Hypoxanthine phosphoribosyltransferase is a purine salvage enzyme that recycles free bases into nucleotides. The site considered here is a largely hydrophobic patch where a helix meets neighboring strands, bordered by loops rich in charged and polar residues.

The target sequence: MINNDIKNVLISKEEIENKVKELGEEINKDYKNKNLLLVCILKGSLMFMADLMKNVDIYIEIDFMGVSSYGNSIVSSGQVRIMKDLDMCVEGKDILIIEDIIDTGVTLNYICNYIRSKGARSVEIMTLLDKPSGRKVEIEPKYKGFKVGNEFVVGYGLDYAEKYRNLPYIGVLDESVYK

The starting design, a helical minibinder of 68 residues: DLPGEDPGEKAEEDRVFNAAVRDFLAIHMALLNGERPDPEAERRLRAALARYAESEDYQMLKLAYEDL

This is the structural model for those sequences.
Amino acid sequence: MINNDIKNVLISKEEIENKVKELGEEINKDYKNKNLLLVCILKGSLMFMADLMKNVDIYIEIDFMGVSSYGNSIVSSGQVRIMKDLDMCVEGKDILIIEDIIDTGVTLNYICNYIRSKGARSVEIMTLLDKPSGRKVEIEPKYKGFKVGNEFVVGYGLDYAEKYRNLPYIGVLDESVYK
Amino acid sequence: DLPGEDPGEKAEEDRVFNAAVRDFLAIHMALLNGERPDPEAERRLRAALARYAESEDYQMLKLAYEDL
């Protein structure tokens, strides 16, 4: 049973729901009358994006990007592999990237610069989880849901080895699974 | 000795999943706009969810879809 690998629930389903409602209202306030494109970062941000859309009352466009790191751990260039690029033109649009967690910030820094290079009017980040102690680049999300420490978190789209994404909460993975 | 990391196979698996995500997001957006979702997008998504029911990626997508 997938839940047996979870040491404890860090952020409950209900806490996530309440936070996502708050974040949606911030979008409604800040992006009213703007040409907003929400960009979901697959695969981890899918559940967050779906719930967030229910709480956004302004007109929006949506798109998604599939990204992965390169398979070589010694590559420190900050490059990512784009598995699915944007379908929509970003030129002149206000872009809000929807991310599940910011740890090092390397992937998001690359994605932000990539989208800016395509002529976006603005590029901002909304993250459900922020792990600022892990930063390797200077990047600051405009919106952040929860600050997390050094815990190894999974669930609500977040995975370990392609597992646990379908948990409805964010939990701390038992150390026996990865040590 | 089958590699689980064949780049071509991974890319194809990603393309298949991306198509399901596209259908989900289109359905979701139509409903939020008070519009009727494309029946073909609904049919494709339900077929994908049934076909890949053991995949945790598709189980995550299914949970999001059922919550619509």
């Amino acid at each position: 049973m997938i839940n047996n690998d979870i040491k404890n629930v860090l952020i409950s389903k209900e806490e996530i729901e309440n936070k996502v409602k708050e974040l949606g209202e911030e979008i409604n306030k800040d992006y009213k009358n703007k040409n907003l494109l929400l960009v979901c970062i697959l695969k981890g941000s899918l559940m967050f994006m779906a719930d967030l859309m229910k709480n956004v009352d302004i007109y929006i466009e949506i798109d998604f990007m599939g990204v992965s790191s390169y398979g070589n751990s010694i590559v420190s260039s900050g490059q990512v592999r784009i598995m699915k690029d944007l379908d929509m033109c970003v030129e002149g649009k206000d872009i809000l990237i929807i991310e599940d967690i910011i740890d090092t910030g390397v992937t998001l820094n690359y994605i932000c610069n990539y989208i800016r290079s395509k002529g976006a009017r603005s590029v901002e980040i909304m993250t459900l989880l922020d792990k600022p102690s892990g930063r390797k680049v200077e990047i600051e999300p405009k919106y952040k849901g929860f600050k997390v420490g050094n815990e190894f978190v999974v669930g609500y789209g977040l995975d370990y080895a392609e597992k646990y994404r379908n948990l409805p909460y964010i939990g701390v993975l038992d150390e026996s699974v990865y040590k | 000795d089958l590699p689980g990391e064949d780049p071509g196979e991974k890319a194809e698996e990603d393309r298949v999943f991306n198509a399901a995500v596209r259908d989900f997001l289109a359905i979701h957006m139509a409903l939020l706009n008070g519009e009727r979702p494309d029946p073909e997008a609904e049919r494709r998504l339900r077929a994908a969810l049934a076909r890949y029911a053991e995949s945790e990626d598709y189980q995550m997508l299914k949970l999001a879809y059922e919550d619509l």

All structures and binding outcomes here were computed, and none was measured in an experiment. Each round ranked a variant against the best design so far, called the reference. At the outset, the binder's first helix lay across target Leu46, Ala50, Met53, Ile62 and Phe64, while its third helix met target Lys43, Leu46, Met47 and the loop from Glu162 to Asn166.

Round 1 tried Leu32Gln/Met60Thr. Binder Leu32 rested against target Met53, and binder Met60 sat among target Leu46, Met47, Arg165 and Asn166. Applied to the reference, the pair was predicted to disfavor binding strongly. The variant could not be placed reliably on the target. Both edits traded a hydrophobic side chain for a more polar one, which probably cost packing, though either could have been responsible.

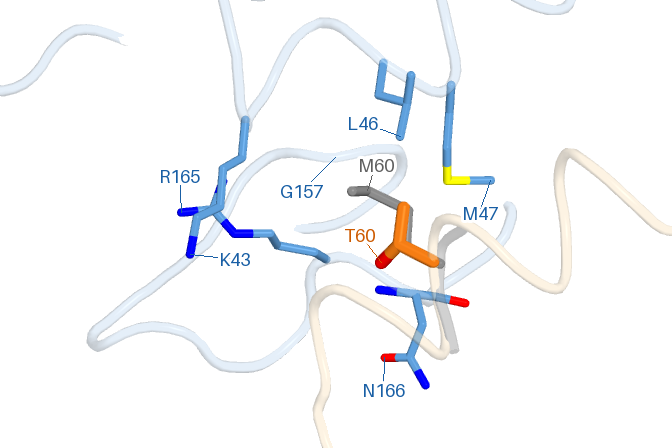
Met60Thr overlaid on the earlier pose near target Leu46, Met47, Arg165 and Asn166, with the old side chain in gray, the new one in orange and target residues in blue. The close-ups each come from a single predicted structure, whose polar contacts are dashed; the text follows the consensus of the predictions, so the two can differ.

Round 2 combined Ala11Thr/Glu56Leu. In the binder's first helix, Ala11 only grazed target Met83; in its third, Glu56 leaned on target Lys163 and hydrogen-bonded to the backbone of Tyr164. Computationally, this binder bound far less favorably than the reference. No dependable pose emerged. A leucine side chain cannot form hydrogen bonds and may suit this polar loop poorly, but its effect was not separated from the threonine's.

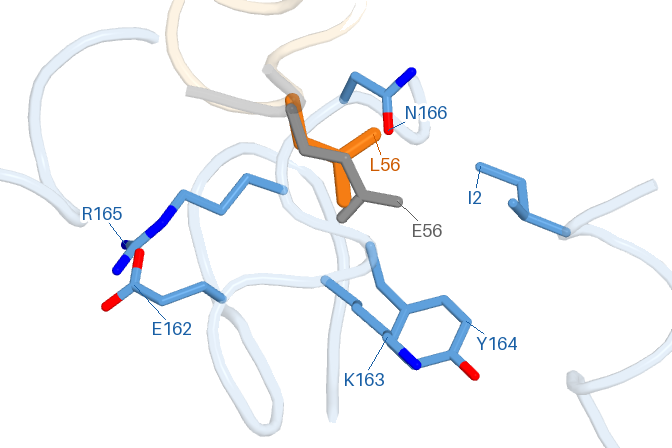
Glu56Leu beside the target loop from Glu162 to Asn166.

Round 3 made a single edit in the first helix, Arg22Ile. The arginine lay against target Phe64 and formed a salt bridge with Asp87, while sitting near the positive charge of Lys84. Predicted affinity was severely compromised. The binder no longer had a well-defined position. The likely reason is that a short, branched isoleucine can supply neither the reach nor the charge needed for target Asp87.

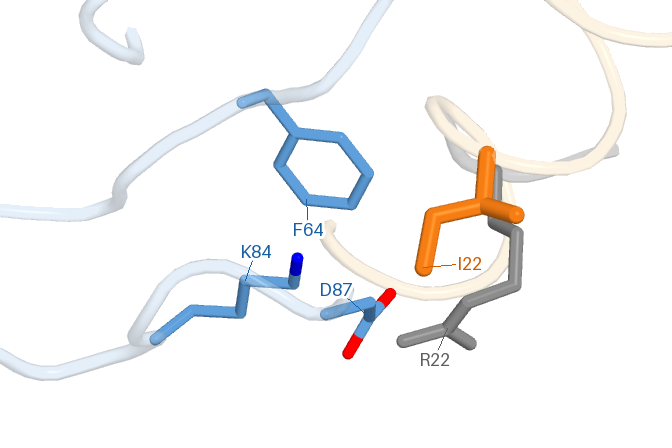
Arg22Ile overlaid on the earlier pose, with target Phe64, Lys84 and Asp87.

Round 4 tested Met60Asp/Asp67Glu in the third helix. Met60 sat between the target's helix and its Arg165 loop, and binder Asp67 paired with target Lys54, close to the like-charged Asp51. Computed affinity for the target after these edits was greatly reduced. The structure was too uncertain to read contacts from. Placing a carboxylate against target Leu46 and Met47 seems the harsher change, although lengthening residue 67 may also have mattered.

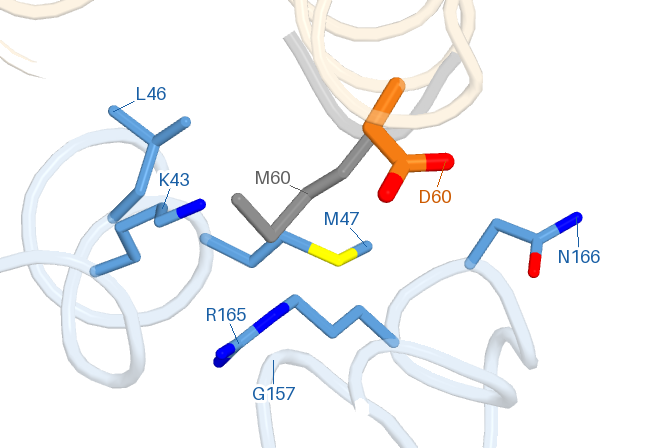
Met60Asp among target Leu46, Met47, Arg165 and Asn166.

Round 5 introduced Glu56Asn, replacing the glutamate that touched target Lys163 and the backbone of Tyr164. The variant was predicted to be strongly affinity-enhancing, and it became the reference. Asn56 nestled against target Glu162, Lys163 and Arg165, with hydrogen bonds to Asn166 and to the backbones of Tyr164 and Arg165. A short amide can both donate and accept hydrogen bonds, which probably suited this loop. Removing a negative charge near target Glu162 may have helped too.

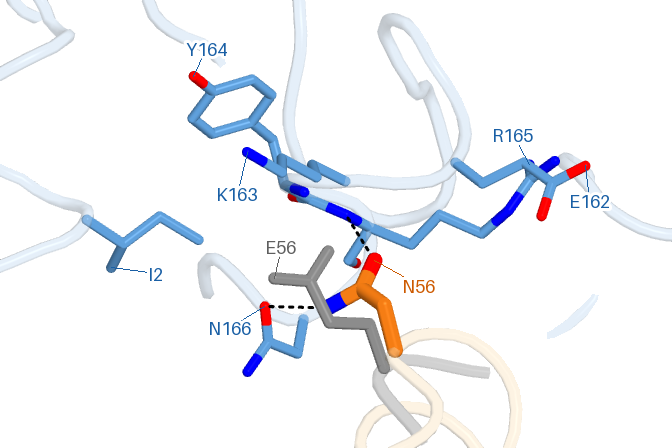
Glu56Asn with target Glu162, Lys163, Tyr164, Arg165 and Asn166.

Round 6 tried Met60Tyr alone, at the position enclosed by target Leu46, Met47, Arg165 and Asn166. With tyrosine in place, the binder was expected to hold the target much more loosely. The ring touched target Leu46, Met47, Gly157 and Arg165, and the tyrosine hydrogen-bonded to the backbones of Gly44 and Met47. However, binder Asn56 lost its bonds to the backbones of target Tyr164 and Arg165. The bulky ring apparently gained its contacts at a neighbor's expense.

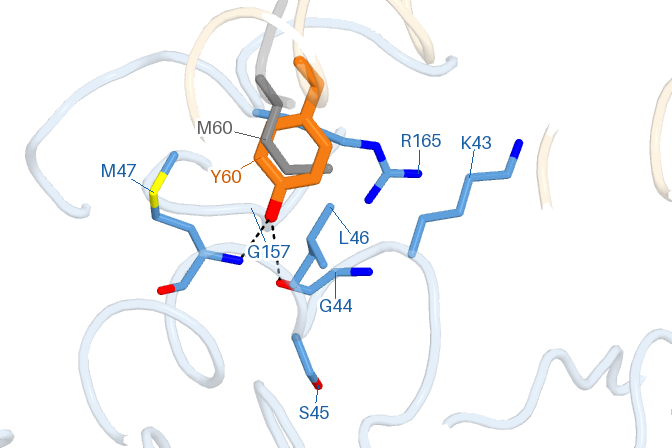
Met60Tyr with target Gly44, Leu46, Met47, Gly157 and Arg165.

Round 7 paired Leu25Lys/Met60Leu. Leu25, in the binder's first helix, covered target Ile62 and Phe64, while Met60 lay against target Leu46 and Met47. In the predictions, these edits heavily disfavored binding relative to the reference. There was no trustworthy pose to inspect. A lysine on a hydrophobic strand surface is a plausible cause, so this round left open whether leucine alone could serve at position 60.

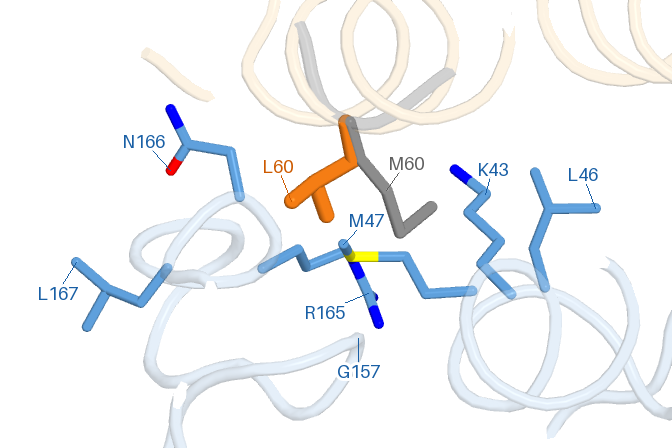
Met60Leu overlaid on the earlier pose, near target Leu46, Met47, Arg165 and Asn166.

Round 8 brought Leu32Phe/Met60Glu, changing the binder's contact with target Met53 along with its contact with Leu46 and Met47. The modelled binder bound much less favorably than the reference, and its placement was unresolved. Glutamate is roughly as long as methionine, but its charge is probably costly to shield from water here. The larger ring at position 32 could have contributed as well.

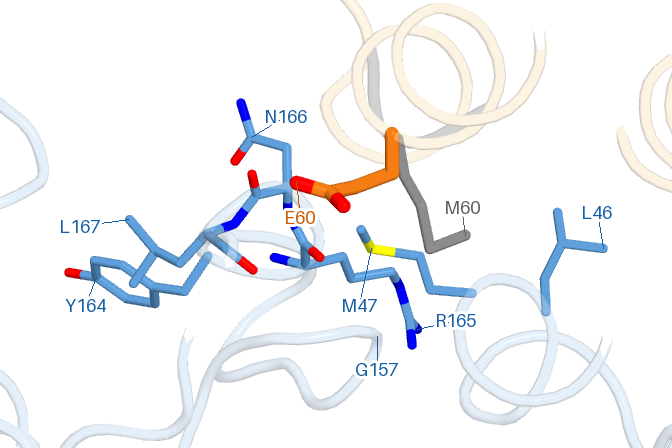
Met60Glu overlaid on the earlier pose, with target Leu46, Met47, Arg165 and Asn166.

Round 9 tested Asp6Gln/Asp57Tyr. Asp6, in a binder loop, had no lasting contact with the target, whereas Asp57 in the third helix formed salt bridges with target Lys43 and Arg165. Predicted affinity was badly compromised, and no clear binding arrangement was found. Losing an acid that sat between positive side chains is the likelier explanation, though the edits were not tested apart.

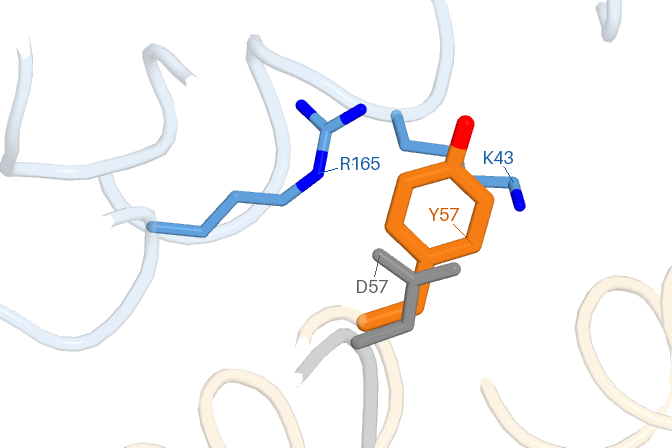
Asp57Tyr overlaid on the earlier pose, beside target Lys43 and Arg165.

Round 10 tried Asp1Gly/Asn33Arg, at the binder's N terminus and toward the end of its first helix. Neither original residue touched the target consistently. Computed affinity after the edits was improved, and both were carried forward. Arg33 hydrogen-bonded to the backbone of target Ile60, while Gly1 stayed unengaged. Elsewhere, binder Lys10 gained a salt bridge with target Glu162, and binder Gln59 lost its hydrogen bond to target Asn166. Arginine's reach may have extended the interface, but removing the terminal acid could also have helped.

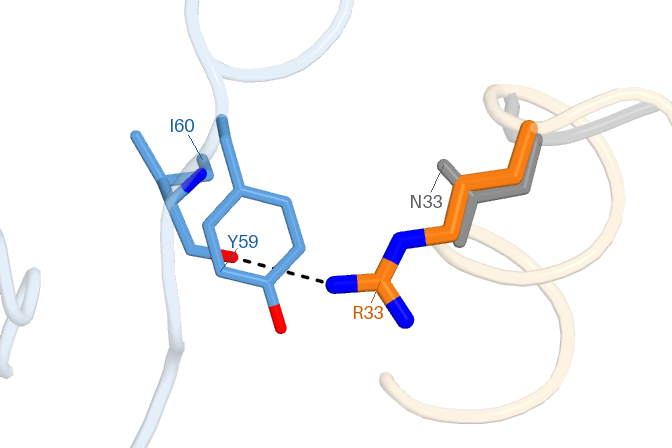
Asn33Arg near target Tyr59 and Ile60.

Round 11 combined Asp14Glu/Leu63Tyr. In the first helix, Asp14 formed a salt bridge with target Lys43; in the third, Leu63 touched target Asn166. The variant was predicted to lower affinity sharply. Tyr63 met target Met47 and hydrogen-bonded to Asp51, but Glu14 did not keep the salt bridge, and binder Arg33 lost its bond to target Ile60. The two larger side chains may have shifted the fit enough to outweigh the new contacts.

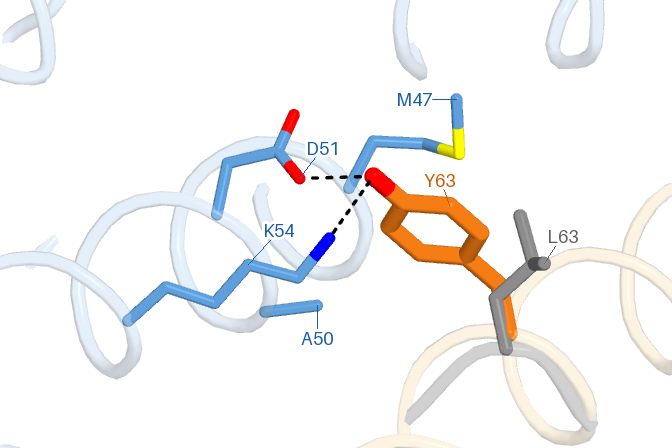
Leu63Tyr with the old binder overlaid on the new pose, near target Met47, Ala50, Asp51 and Lys54.

Round 12 made two edits in the first helix, Glu13Arg/Asn18Tyr. Glu13 had no regular partner, and Asn18 in this reference touched only target Lys84. With both in place, the binder was expected to bind more tightly, and this variant became the reference. Tyr18 spread over target Leu42, Phe64, Gly66, Met83 and Lys84. Arg13 formed a salt bridge with target Glu162 despite lying near Lys43, and the backbone of binder Gly1 also bonded to that glutamate. Broader packing and better charge pairing are both plausible contributors.

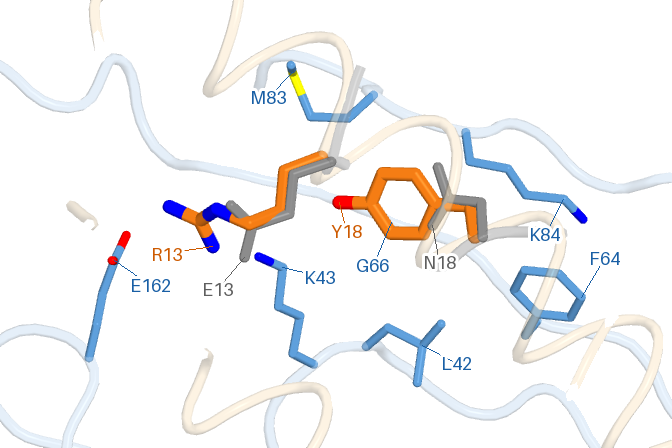
Glu13Arg/Asn18Tyr with target Leu42, Lys43, Phe64, Met83, Lys84 and Glu162.

Round 13 tried Gly1Ala/Tyr18Phe. Gly1 bonded through its backbone to target Glu162, and Tyr18 covered the patch around target Phe64 and Met83. Applied to the reference, the pair was predicted to be binding-neutral and was not kept. Both new residues preserved the old contacts, suggesting that the tyrosine's hydroxyl added little.

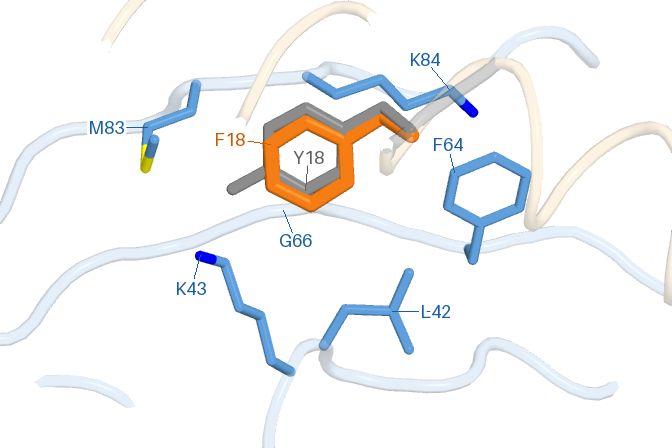
Tyr18Phe against target Leu42, Phe64, Gly66, Met83 and Lys84.

Round 14 tested Leu61Tyr, at a third-helix position that rested on target Leu46. Computationally, this binder bound less favorably than the reference. Tyr61 still touched Leu46, but the first helix's contacts were rearranged. Although some new ones appeared, binder Tyr18 and Arg22 lost target Phe64, and binder Val21 lost target Leu46. The larger ring probably nudged that helix out of its preferred seat.

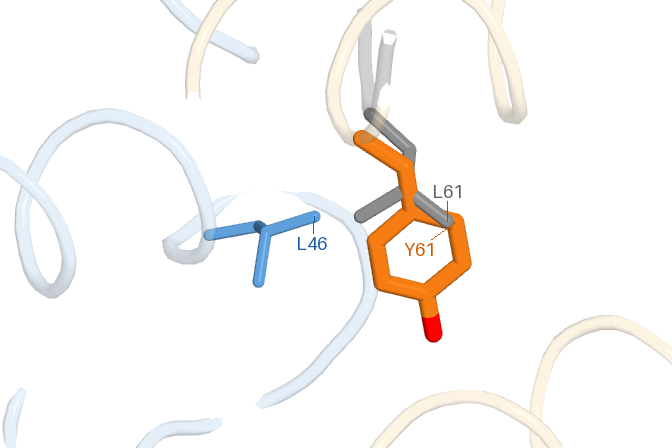
Leu61Tyr beside target Leu46.

Round 15 introduced Met29Ile in the first helix, where methionine contacted target Met53, Ile60 and Ile62. Predicted affinity was essentially unaltered, so the reference stayed. Isoleucine touched the same residues, and binder Arg33 gained a hydrogen bond to target Tyr59. This patch seemed to accept more than one hydrophobic shape.

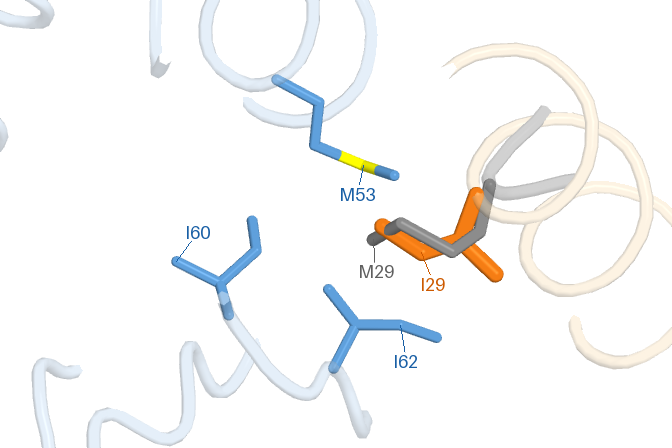
Met29Ile with target Met53, Ile60 and Ile62.

Round 16 paired Tyr18Lys/Met29Leu, replacing the ring over target Phe64 and the methionine against target Met53, Ile60 and Ile62. Computed affinity after these edits was about unchanged, and neither was retained. Lys18 lay along target Met83 and Lys84 and hydrogen-bonded to the Met83 backbone, while Leu29 only brushed its neighbors. Binder Lys10 and Arg13 were no longer close to target Lys43. The new bond and reduced repulsion may have offset the lost packing; in this combination, at least, position 18 did not need a ring.

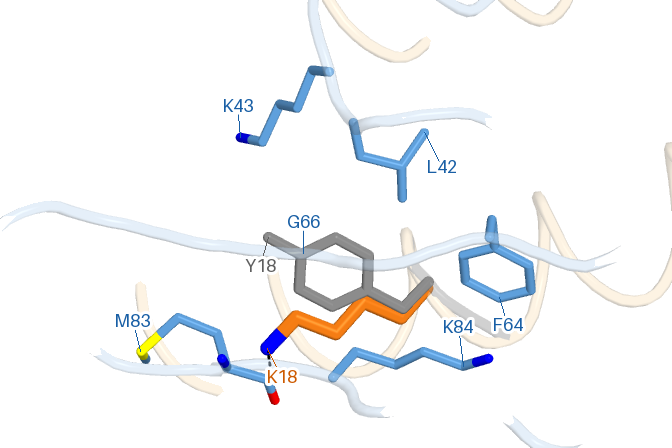
Tyr18Lys near target Phe64, Met83 and Lys84.

Round 17 reversed a charge with Arg36Glu, at a binder loop position with no persistent target contact. The variant was predicted to preserve affinity, and the reference was left as it was. Glu36 found no partner either, presumably because it lay too far from the target for its charge to matter.

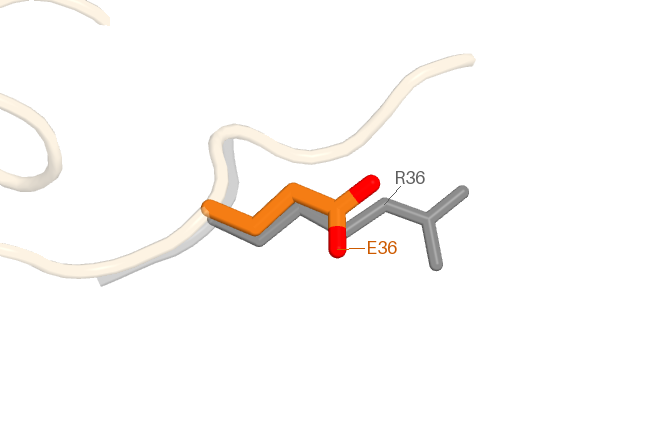
Arg36Glu, with no target residue close enough to be drawn.

Round 18 tested Tyr18Phe by itself, on the patch formed by target Leu42, Phe64, Gly66, Met83 and Lys84. With phenylalanine in place, the binder was expected to bind about as before, and tyrosine stayed. The ring kept the same neighbors, and binder Asp14 picked up a contact with target Met83. Again, the hydroxyl appeared dispensable.

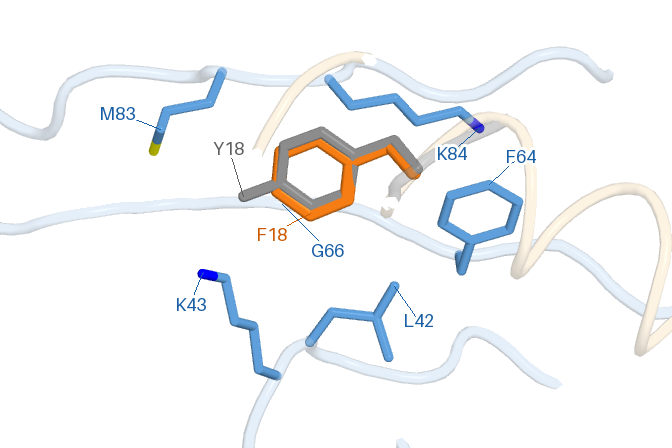
Tyr18Phe with target Leu42, Lys43, Phe64, Gly66, Met83 and Lys84.

The best design overall was the reference set in round 12. It carried Asp1Gly/Glu13Arg/Asn18Tyr/Asn33Arg/Glu56Asn, had a confidently modelled interface, and ranked far above the start in predicted binding.

Its sequence: GLPGEDPGEKAERDRVFYAAVRDFLAIHMALLRGERPDPEAERRLRAALARYAESNDYQMLKLAYEDL

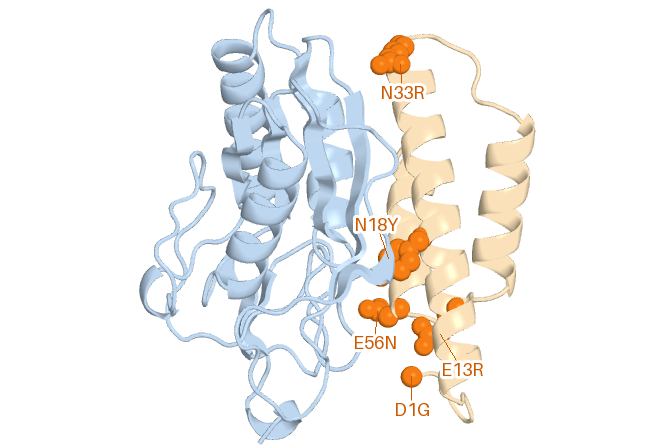
The whole final complex, with the target in pale blue, the binder in pale orange and the side chains that differ from the start as orange spheres.

For this target, the predictions favor a closely fitted hydrophobic center. Binder Val21, Phe24, Leu25, Met29 and Leu32 covered the target's helix and strands, with Met60 and Leu61 closing over target Leu46. Methionine is the safest choice at position 60: every variant that replaced it fared far worse, although only tyrosine was tested alone. Leucine was preferred to tyrosine at 61, while position 29 took isoleucine as readily as methionine.

Around that center, the predictions favor polar side chains matched to specific partners. The clearest cases were a small, neutral amide at binder position 56, bonding to the target loop from Tyr164 to Asn166, and an arginine at 22, reaching target Asp87. Paired edits gave less direct support for aspartates at 14 and 57 near target Lys43, an arginine at 13 near target Glu162, and another at 33 near the backbone of target Ile60. Position 18 accepted tyrosine or phenylalanine, and also lysine when paired with Met29Leu.

The changes to avoid, by these predictions, are bulky rings at 60 or 61 and the loss of Arg22. Putting charged or polar side chains into the hydrophobic center, or disturbing the acids that pair with target Lys43, is probably costly as well.